# Nanobody edits against the DRBM domain of Ribonuclease 3

The surface that the binder covered lay where two helices, a strand and the adjoining loops met, and it mixed leucines with polar and charged residues. It belonged to the DRBM domain of Ribonuclease 3 from Pediococcus pentosaceus.

Target sequence: DHKSELQELLQKNGDVEIDYELVSEEGPENDLIFTVSVTADHKKLATGTGHSKKVAEQNAANQALQLLRR

Starting nanobody (VHH): EVQLVESGGGLVKPGGSLRLSCAASGFLSDLISLAWFRQAPGKEREFVSAILIGGITRYADSVKGRFTISRDNAKNSLYLQMNSLRAEDTAVYYCAAGEELSRDYDSEEVYDYWGQGTLVTVSS

Co-folded model of the target and the binder:
Amino acid sequence: DHKSELQELLQKNGDVEIDYELVSEEGPENDLIFTVSVTADHKKLATGTGHSKKVAEQNAANQALQLLRR
Amino acid sequence: EVQLVESGGGLVKPGGSLRLSCAASGFLSDLISLAWFRQAPGKEREFVSAILIGGITRYADSVKGRFTISRDNAKNSLYLQMNSLRAEDTAVYYCAAGEELSRDYDSEEVYDYWGQGTLVTVSS
């Protein structure tokens, strides 16, 4: 679970507030694509997309993890 | 706008230690990435160390195990503890800060704010 992994990584050394925010919904009515951003202490880390908000959140978390890994 | 000022540079013998400080006029806690770079005479500026959101630290291979980056949000400061100094560590050291997270934390391009530099000379 990318969201759980990101939380563990960012909060290892103290409290960090992690939020997921819906940025946009685009596309035809029966095929919407959601874009979600993940923030840490109100600073944007990454975005992710998906056909549901939940998938977009997981993809945003995964993108943040990839930016933070070696 | 953030302004960065380095201090703590000086002359030290090989094997010695120095602690560099970087004071900010804005809030360092509002920035995602903080880093140290250095530039030796006649060379390009190179990455030394970074501290990222969540306290995640990164080091150039040449300094790993000898240098330690840290931050103190209460004092709005970034530090670089340099131990076991060598002649090749002689350089002007720069503090840098960036607003965006990037995989390329070792590239100058990802940092938006830069200090003026502080000179470290390691010589017998």

Every structure, and every gain, loss or tie in binding, was computed rather than measured. A script chose the edits, applying each set to the best design so far. Numbering is sequential along each chain and follows no antibody scheme.

## L31->F

The binder bearing L31->F was predicted to engage the target more tightly than the starting design. The start had no reliable placement on the target, whereas this design had one, with F31 in CDR1 just grazing target K43. So faint a contact did not explain the gain. The edit was kept.

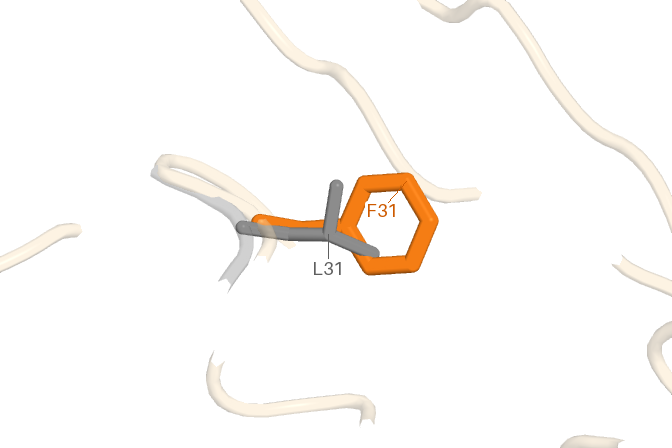
L31->F, with the old side chain gray and the new one orange; target residues, blue in close-ups, were too distant to be drawn. Each close-up shows one of several predicted models, with close polar atoms joined by dashes; the description keeps to bonds found in a majority of the models.

## D30->Y, I32->Q and D106->S

Together, D30->Y, I32->Q and D106->S appeared highly detrimental to predicted binding. In the best design so far, CDR1 residue D30 brushed target K43, I32 rested against it, and D106 in CDR3 formed a salt bridge with target R70. The edited binder had no dependable pose. Losing either a hydrophobic contact or a charge pair could have mattered, and all three edits were dropped.

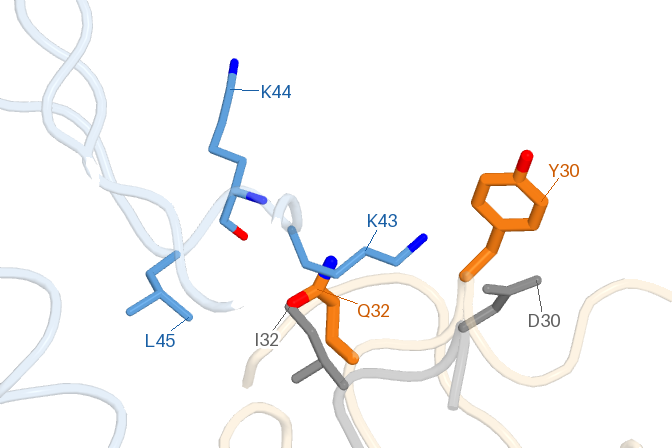
I32->Q and D30->Y beside target K43, K44 and L45.

## I32->F

Against the target, the I32->F form was predicted to perform far worse than the best design so far. Isoleucine had lain against target K43, but with phenylalanine the binder could not be placed with confidence. Since both are hydrophobic, size or shape probably mattered at this CDR1 position. I32 stayed.

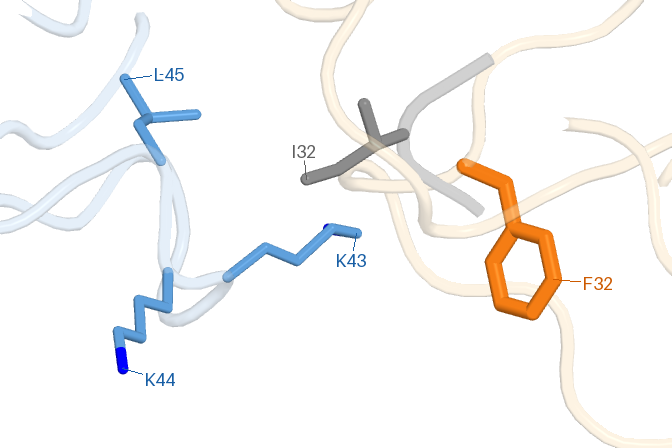
I32->F laid onto the earlier design's pose, with target K43, K44 and L45.

## R103->G, D104->K and E109->G

Computed affinity following the CDR3 edits R103->G, D104->K and E109->G turned out much higher. R103 had leaned on target L67 and R70, with a backbone hydrogen bond to the latter; G103 only skimmed L67. D104 had scarcely reached target R70, whereas K104 hydrogen-bonded to the backbone of target Q66, R69 and R70 and lay against L67. Position 109 made no lasting contact in either form.

Elsewhere, binder L52 and Y105 gained contact with target L68 while I56 lost it. Binder R58 traded its hydrogen bond to target R70 for packing, and binder D106 lost its salt bridge. A lysine amine suits the free carbonyls at a helix end, which may explain the gain, although this design isolated no single edit. All three were carried forward.

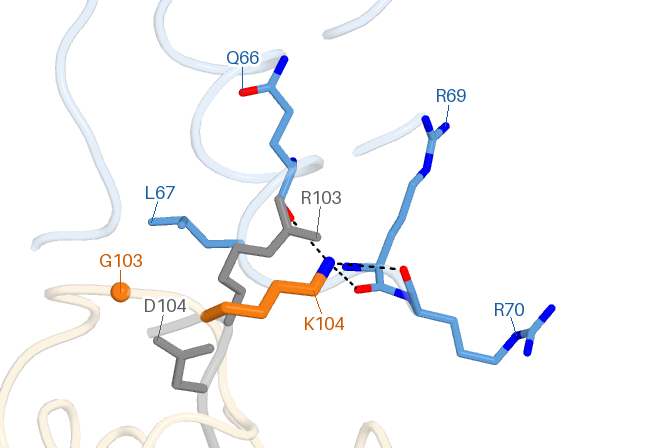
D104->K and R103->G with target Q66, L67, R69 and R70.

## S33->A, R58->H and G98->A

S33->A, R58->H and G98->A gave a better predicted binder. In CDR2, H58 did what arginine had done, hydrogen-bonding to the backbone of target L68 and packing against R69 and R70. Positions 33 in CDR1 and 98 in CDR3 had no persistent target contact before or after. Binder I56 regained target L68, while binder L101 lost target L45 and K104 stopped packing on target L67. These shifts did not clearly explain the improvement. This became the best design so far.

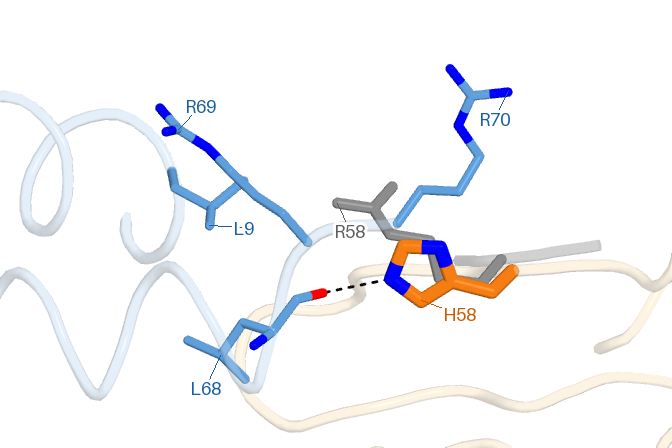
R58->H with target L9, L68, R69 and R70.

## L34->T, G103->R and K104->D

With L34->T, G103->R and K104->D, the modelled grip on the target loosened greatly. R103 recovered its packing on target L67 and its backbone bond to R70, and binder D106 regained its salt bridge. However, D104 lost the lysine's bonds to target Q66 and R69, and binder H58 slipped off target R70. Position 34 in CDR1 remained out of steady contact. The restored contacts apparently could not offset the losses, and the edits were discarded.

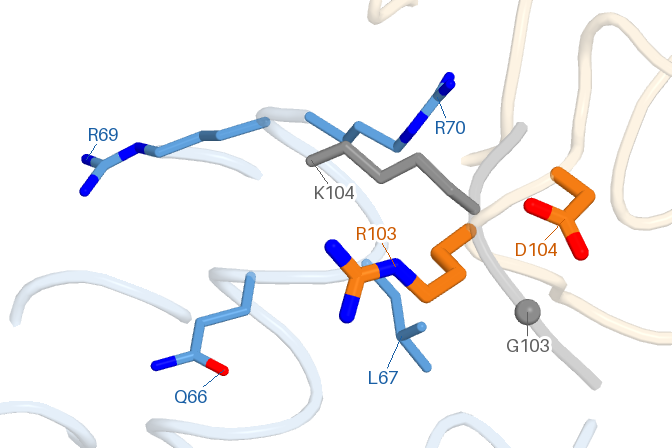
K104->D and G103->R near target Q66, L67, R69 and R70.

## G54->V, I56->N and K104->D

The binder bearing G54->V, I56->N and K104->D was expected to engage the target far less tightly than the best design so far. It had no credible pose. Previously, G54 in CDR2 had made a backbone hydrogen bond to target N13, I56 had nestled against target L9 and L68, and K104 had held the helix end. Crowding by valine, a polar group among leucines or the charge reversal could each have been responsible. None was kept.

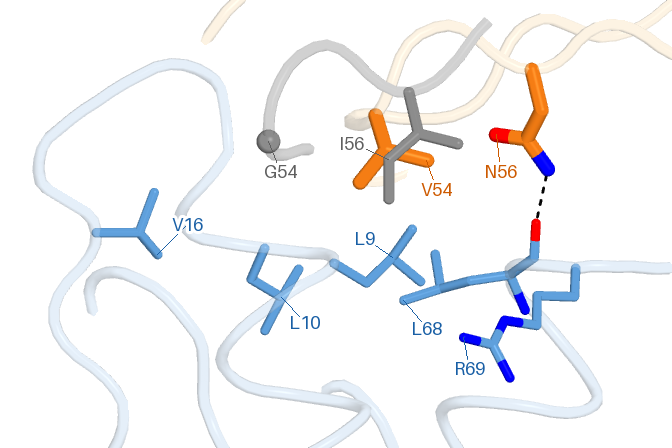
G54->V and I56->N with target L9, L10, V16, L68 and R69.

## S29->P, G54->Y and Y105->L

The combination of S29->P, G54->Y and Y105->L appeared very damaging to computed binding. S29 in CDR1 and G54 had made backbone hydrogen bonds to target K43 and N13 respectively, and Y105 in CDR3 had rested on target R70. No reliable placement remained. Adding proline or replacing glycine restricts a backbone and might have disturbed those bonds, but the lost ring at 105 was another possible cause. The design was set aside.

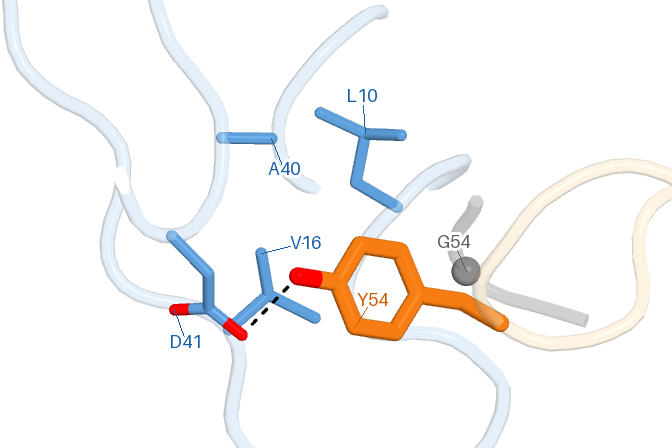
G54->Y with target L10, V16, A40 and D41.

## H58->Y

The H58->Y form performed worse in the predictions than the best design so far. Tyrosine preserved the hydrogen bond to the backbone of target L68 and the packing on R69 and R70, but binder I56 lost touch with target L68. The larger ring may have nudged CDR2 out of place. H58 was retained.

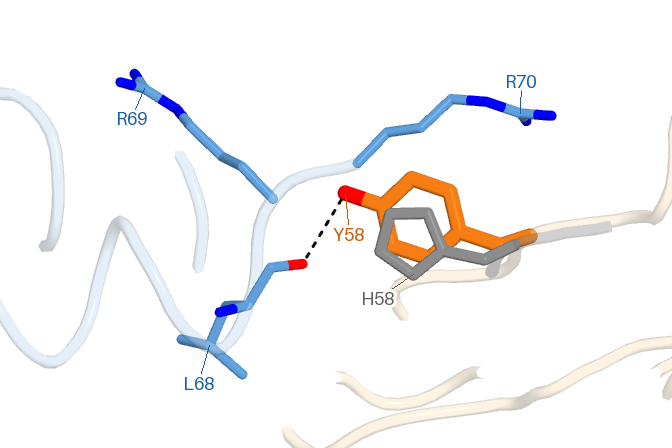
H58->Y beside target L68, R69 and R70.

## G55->I, L101->Y and G103->L

Predicted affinity following G55->I, L101->Y and G103->L turned out much lower. L101 in CDR3 had sat against target L67 and L68, while G55 in CDR2 and G103 had lightly touched target N13 and L67 respectively. Afterwards the binder found no convincing pose. Every edit added bulk, so crowding was plausible, though its source was unclear. The edits were dropped.

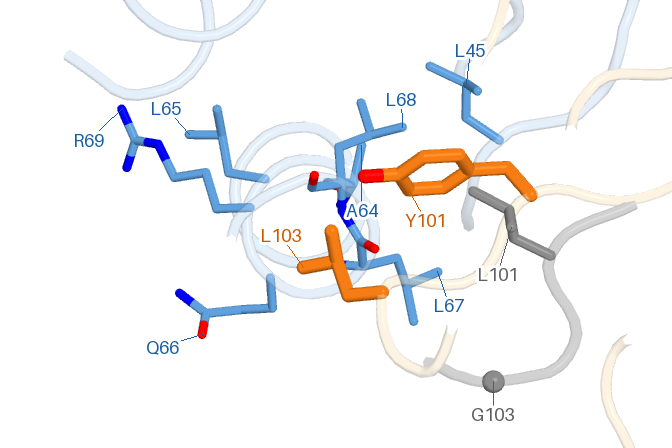
L101->Y and G103->L laid onto the earlier design's pose, with target L45 and A64 through R69.

## G103->V

G103->V brought essentially no change in predicted binding. Like glycine, valine only grazed target L67. Binder K104 gained packing on target R70 but lost its bond to Q66, and binder L101 lost target L68. The position seemed to accept a small side chain without profiting from it, and G103 stayed.

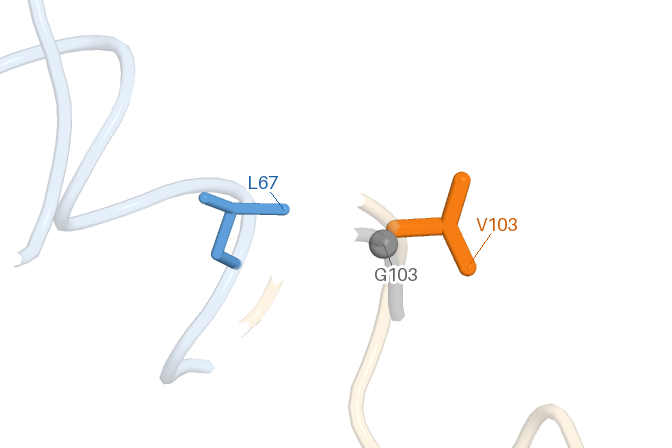
G103->V next to target L67.

## H58->Y, K104->D and V110->N

The predicted grip of the design with H58->Y, K104->D and V110->N loosened sharply. Y58 held on to target L68 and R69 but lost R70. D104 packed against target R70 and formed a salt bridge with it, replacing the lysine's bonds to the target backbone. Position 110 in CDR3 made no stable contact either way. The new charge pair did not rescue the combination, which was discarded.

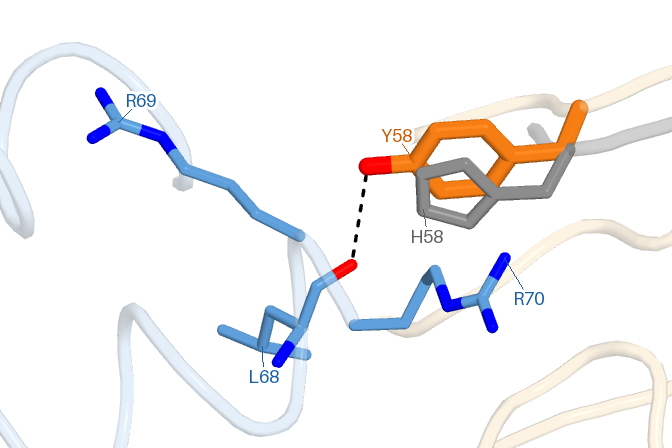
H58->Y with target L68, R69 and R70.

## K104->D

The binder bearing K104->D alone was computed to engage the target much less tightly than the best design so far. Aspartate again exchanged the bonds to the backbone of target Q66 and R69 for packing and a salt bridge with R70. Binder H58 lost target R70, and binder L101 lost target L68. Even relief of the close like charges of framework K64 and target R70 did not compensate.

This design isolated position 104. Although the target's arginines might seem to invite an acid, the result suggested that bonding to the backbone beneath them was worth more. K104 stayed.

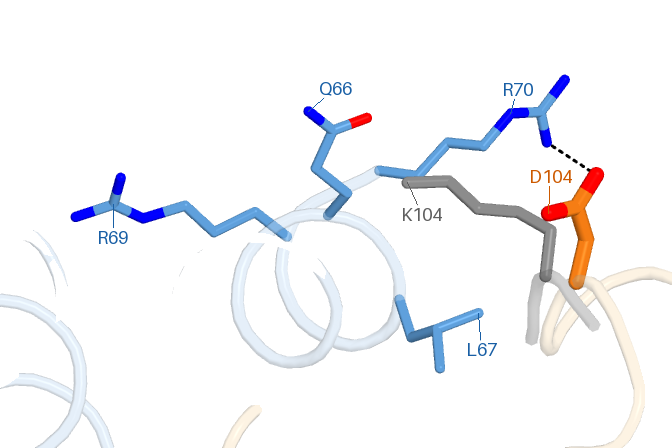
K104->D with target Q66, L67, R69 and R70.

## I56->K, H58->F and E100->Q

I56->K, H58->F and E100->Q together appeared strongly detrimental to modelled binding. I56 had contacted target L9 and L68, H58 had held target L68 through R70, and E100 in CDR3 had just brushed target K44. The new design lacked a trustworthy pose. A charge among leucines and a ring without a hydrogen-bond donor were both plausible causes. Nothing was carried forward.

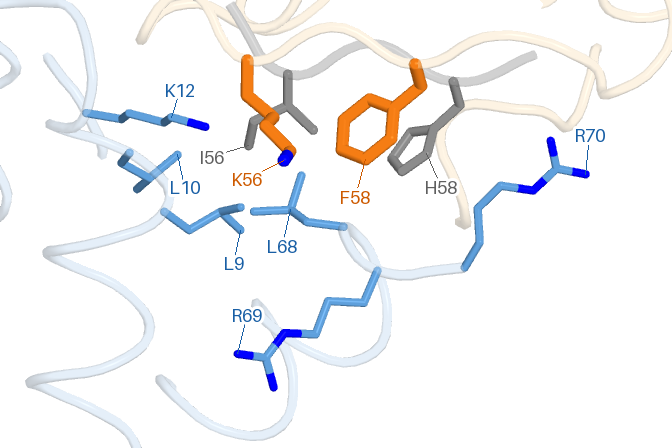
I56->K and H58->F with target L9, L10, K12 and L68 through R70.

## D30->N, L101->Y and K104->M

The form with D30->N, L101->Y and K104->M was predicted to perform far worse than the best design so far. N30 skimmed target K43 as aspartate had, and Y101 kept target L68 but lost L67. M104 lay against target L67 and R70 without the lysine's hydrogen bonds, and binder H58 lost target R70. This fitted a need for the amine at 104, although the other edits might have contributed. All were dropped.

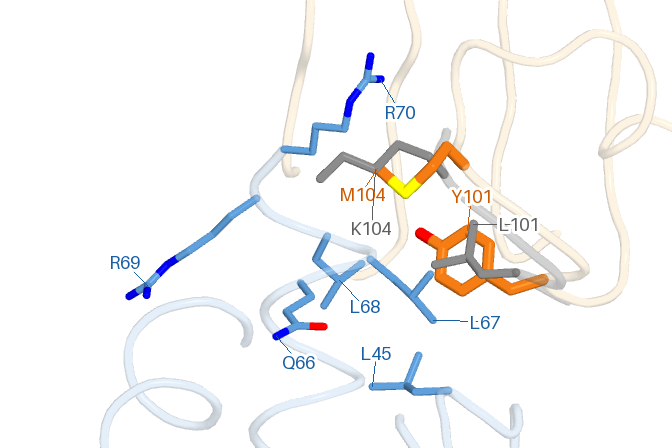
K104->M and L101->Y with target L45 and Q66 through R70.

## I32->F

Computed affinity following I32->F, now made on the updated best design so far, turned out much lower. This time the binder kept a pose, but where isoleucine had packed against target K43 and L45, phenylalanine met K43 and K44. As the edit had fared badly in both backgrounds, the ring probably fitted this strand less well than a compact branched chain. I32 was retained.

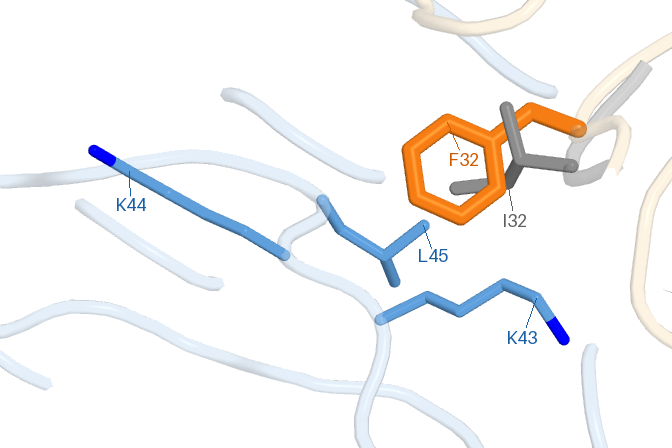
I32->F beside target K43, K44 and L45.

## I53->L, G55->D and I56->L

The CDR2 edits I53->L, G55->D and I56->L gave a worse predicted binder. L53 added target V16 and K43 to the existing contact with A40. D55 packed against target N13 and made a backbone hydrogen bond to it, where glycine had hardly touched. L56 kept target L9 and L68. The richer contacts did not explain the decline, and the edits were not kept.

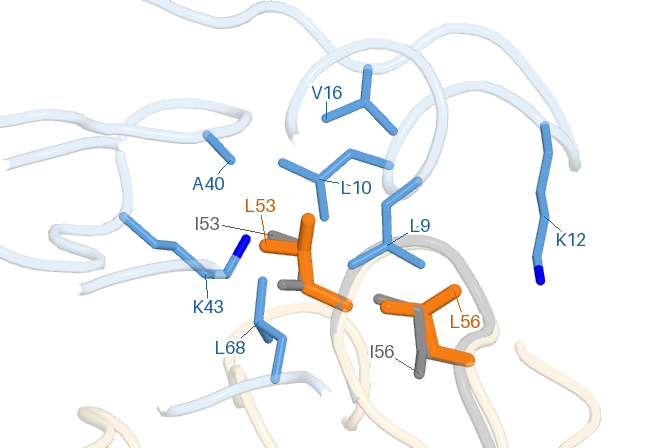
I53->L and I56->L with target L9, L10, K12, V16, A40, K43 and L68.

## The design with L31->F, S33->A, R58->H, G98->A, R103->G, D104->K and E109->G

The best design overall carried these seven edits. It had a confidently modelled interface and was predicted to bind far better than the start.

Final sequence: EVQLVESGGGLVKPGGSLRLSCAASGFLSDFIALAWFRQAPGKEREFVSAILIGGITHYADSVKGRFTISRDNAKNSLYLQMNSLRAEDTAVYYCAAAEELSGKYDSEGVYDYWGQGTLVTVSS

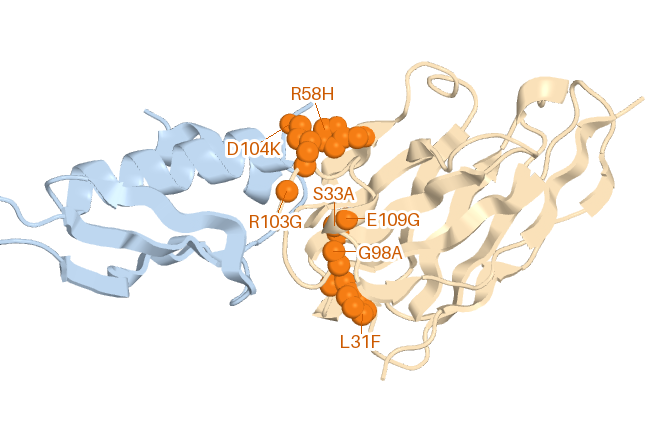
The whole final complex, with the target pale blue, the binder pale orange and side chains that differ from the start as orange spheres.

The predictions favored a binder that held the end of the target's last helix by its backbone. Binder K104 bonded to target Q66 and R69, and H58, preferred over tyrosine, bonded to target L68. H58 and Y105 also packed against target R70. Aliphatic binder residues covered the neighboring surface: L52, I56 and L101 around target L68, I53 on target A40, and I32 on target K43 and L45. Binder S29 and G54 added backbone bonds to target K43 and N13.

Single edits argued against aspartate at binder position 104, despite its salt bridge, and against phenylalanine at 32, while 103 accepted glycine or valine. Less certainly, because the edits came in groups, the predictions disfavored bulk at 54, polar or charged residues at 56, and tyrosine at 101. Overall, they favored compact hydrophobic side chains on the target's leucines and a lysine reaching the backbone at its helix end.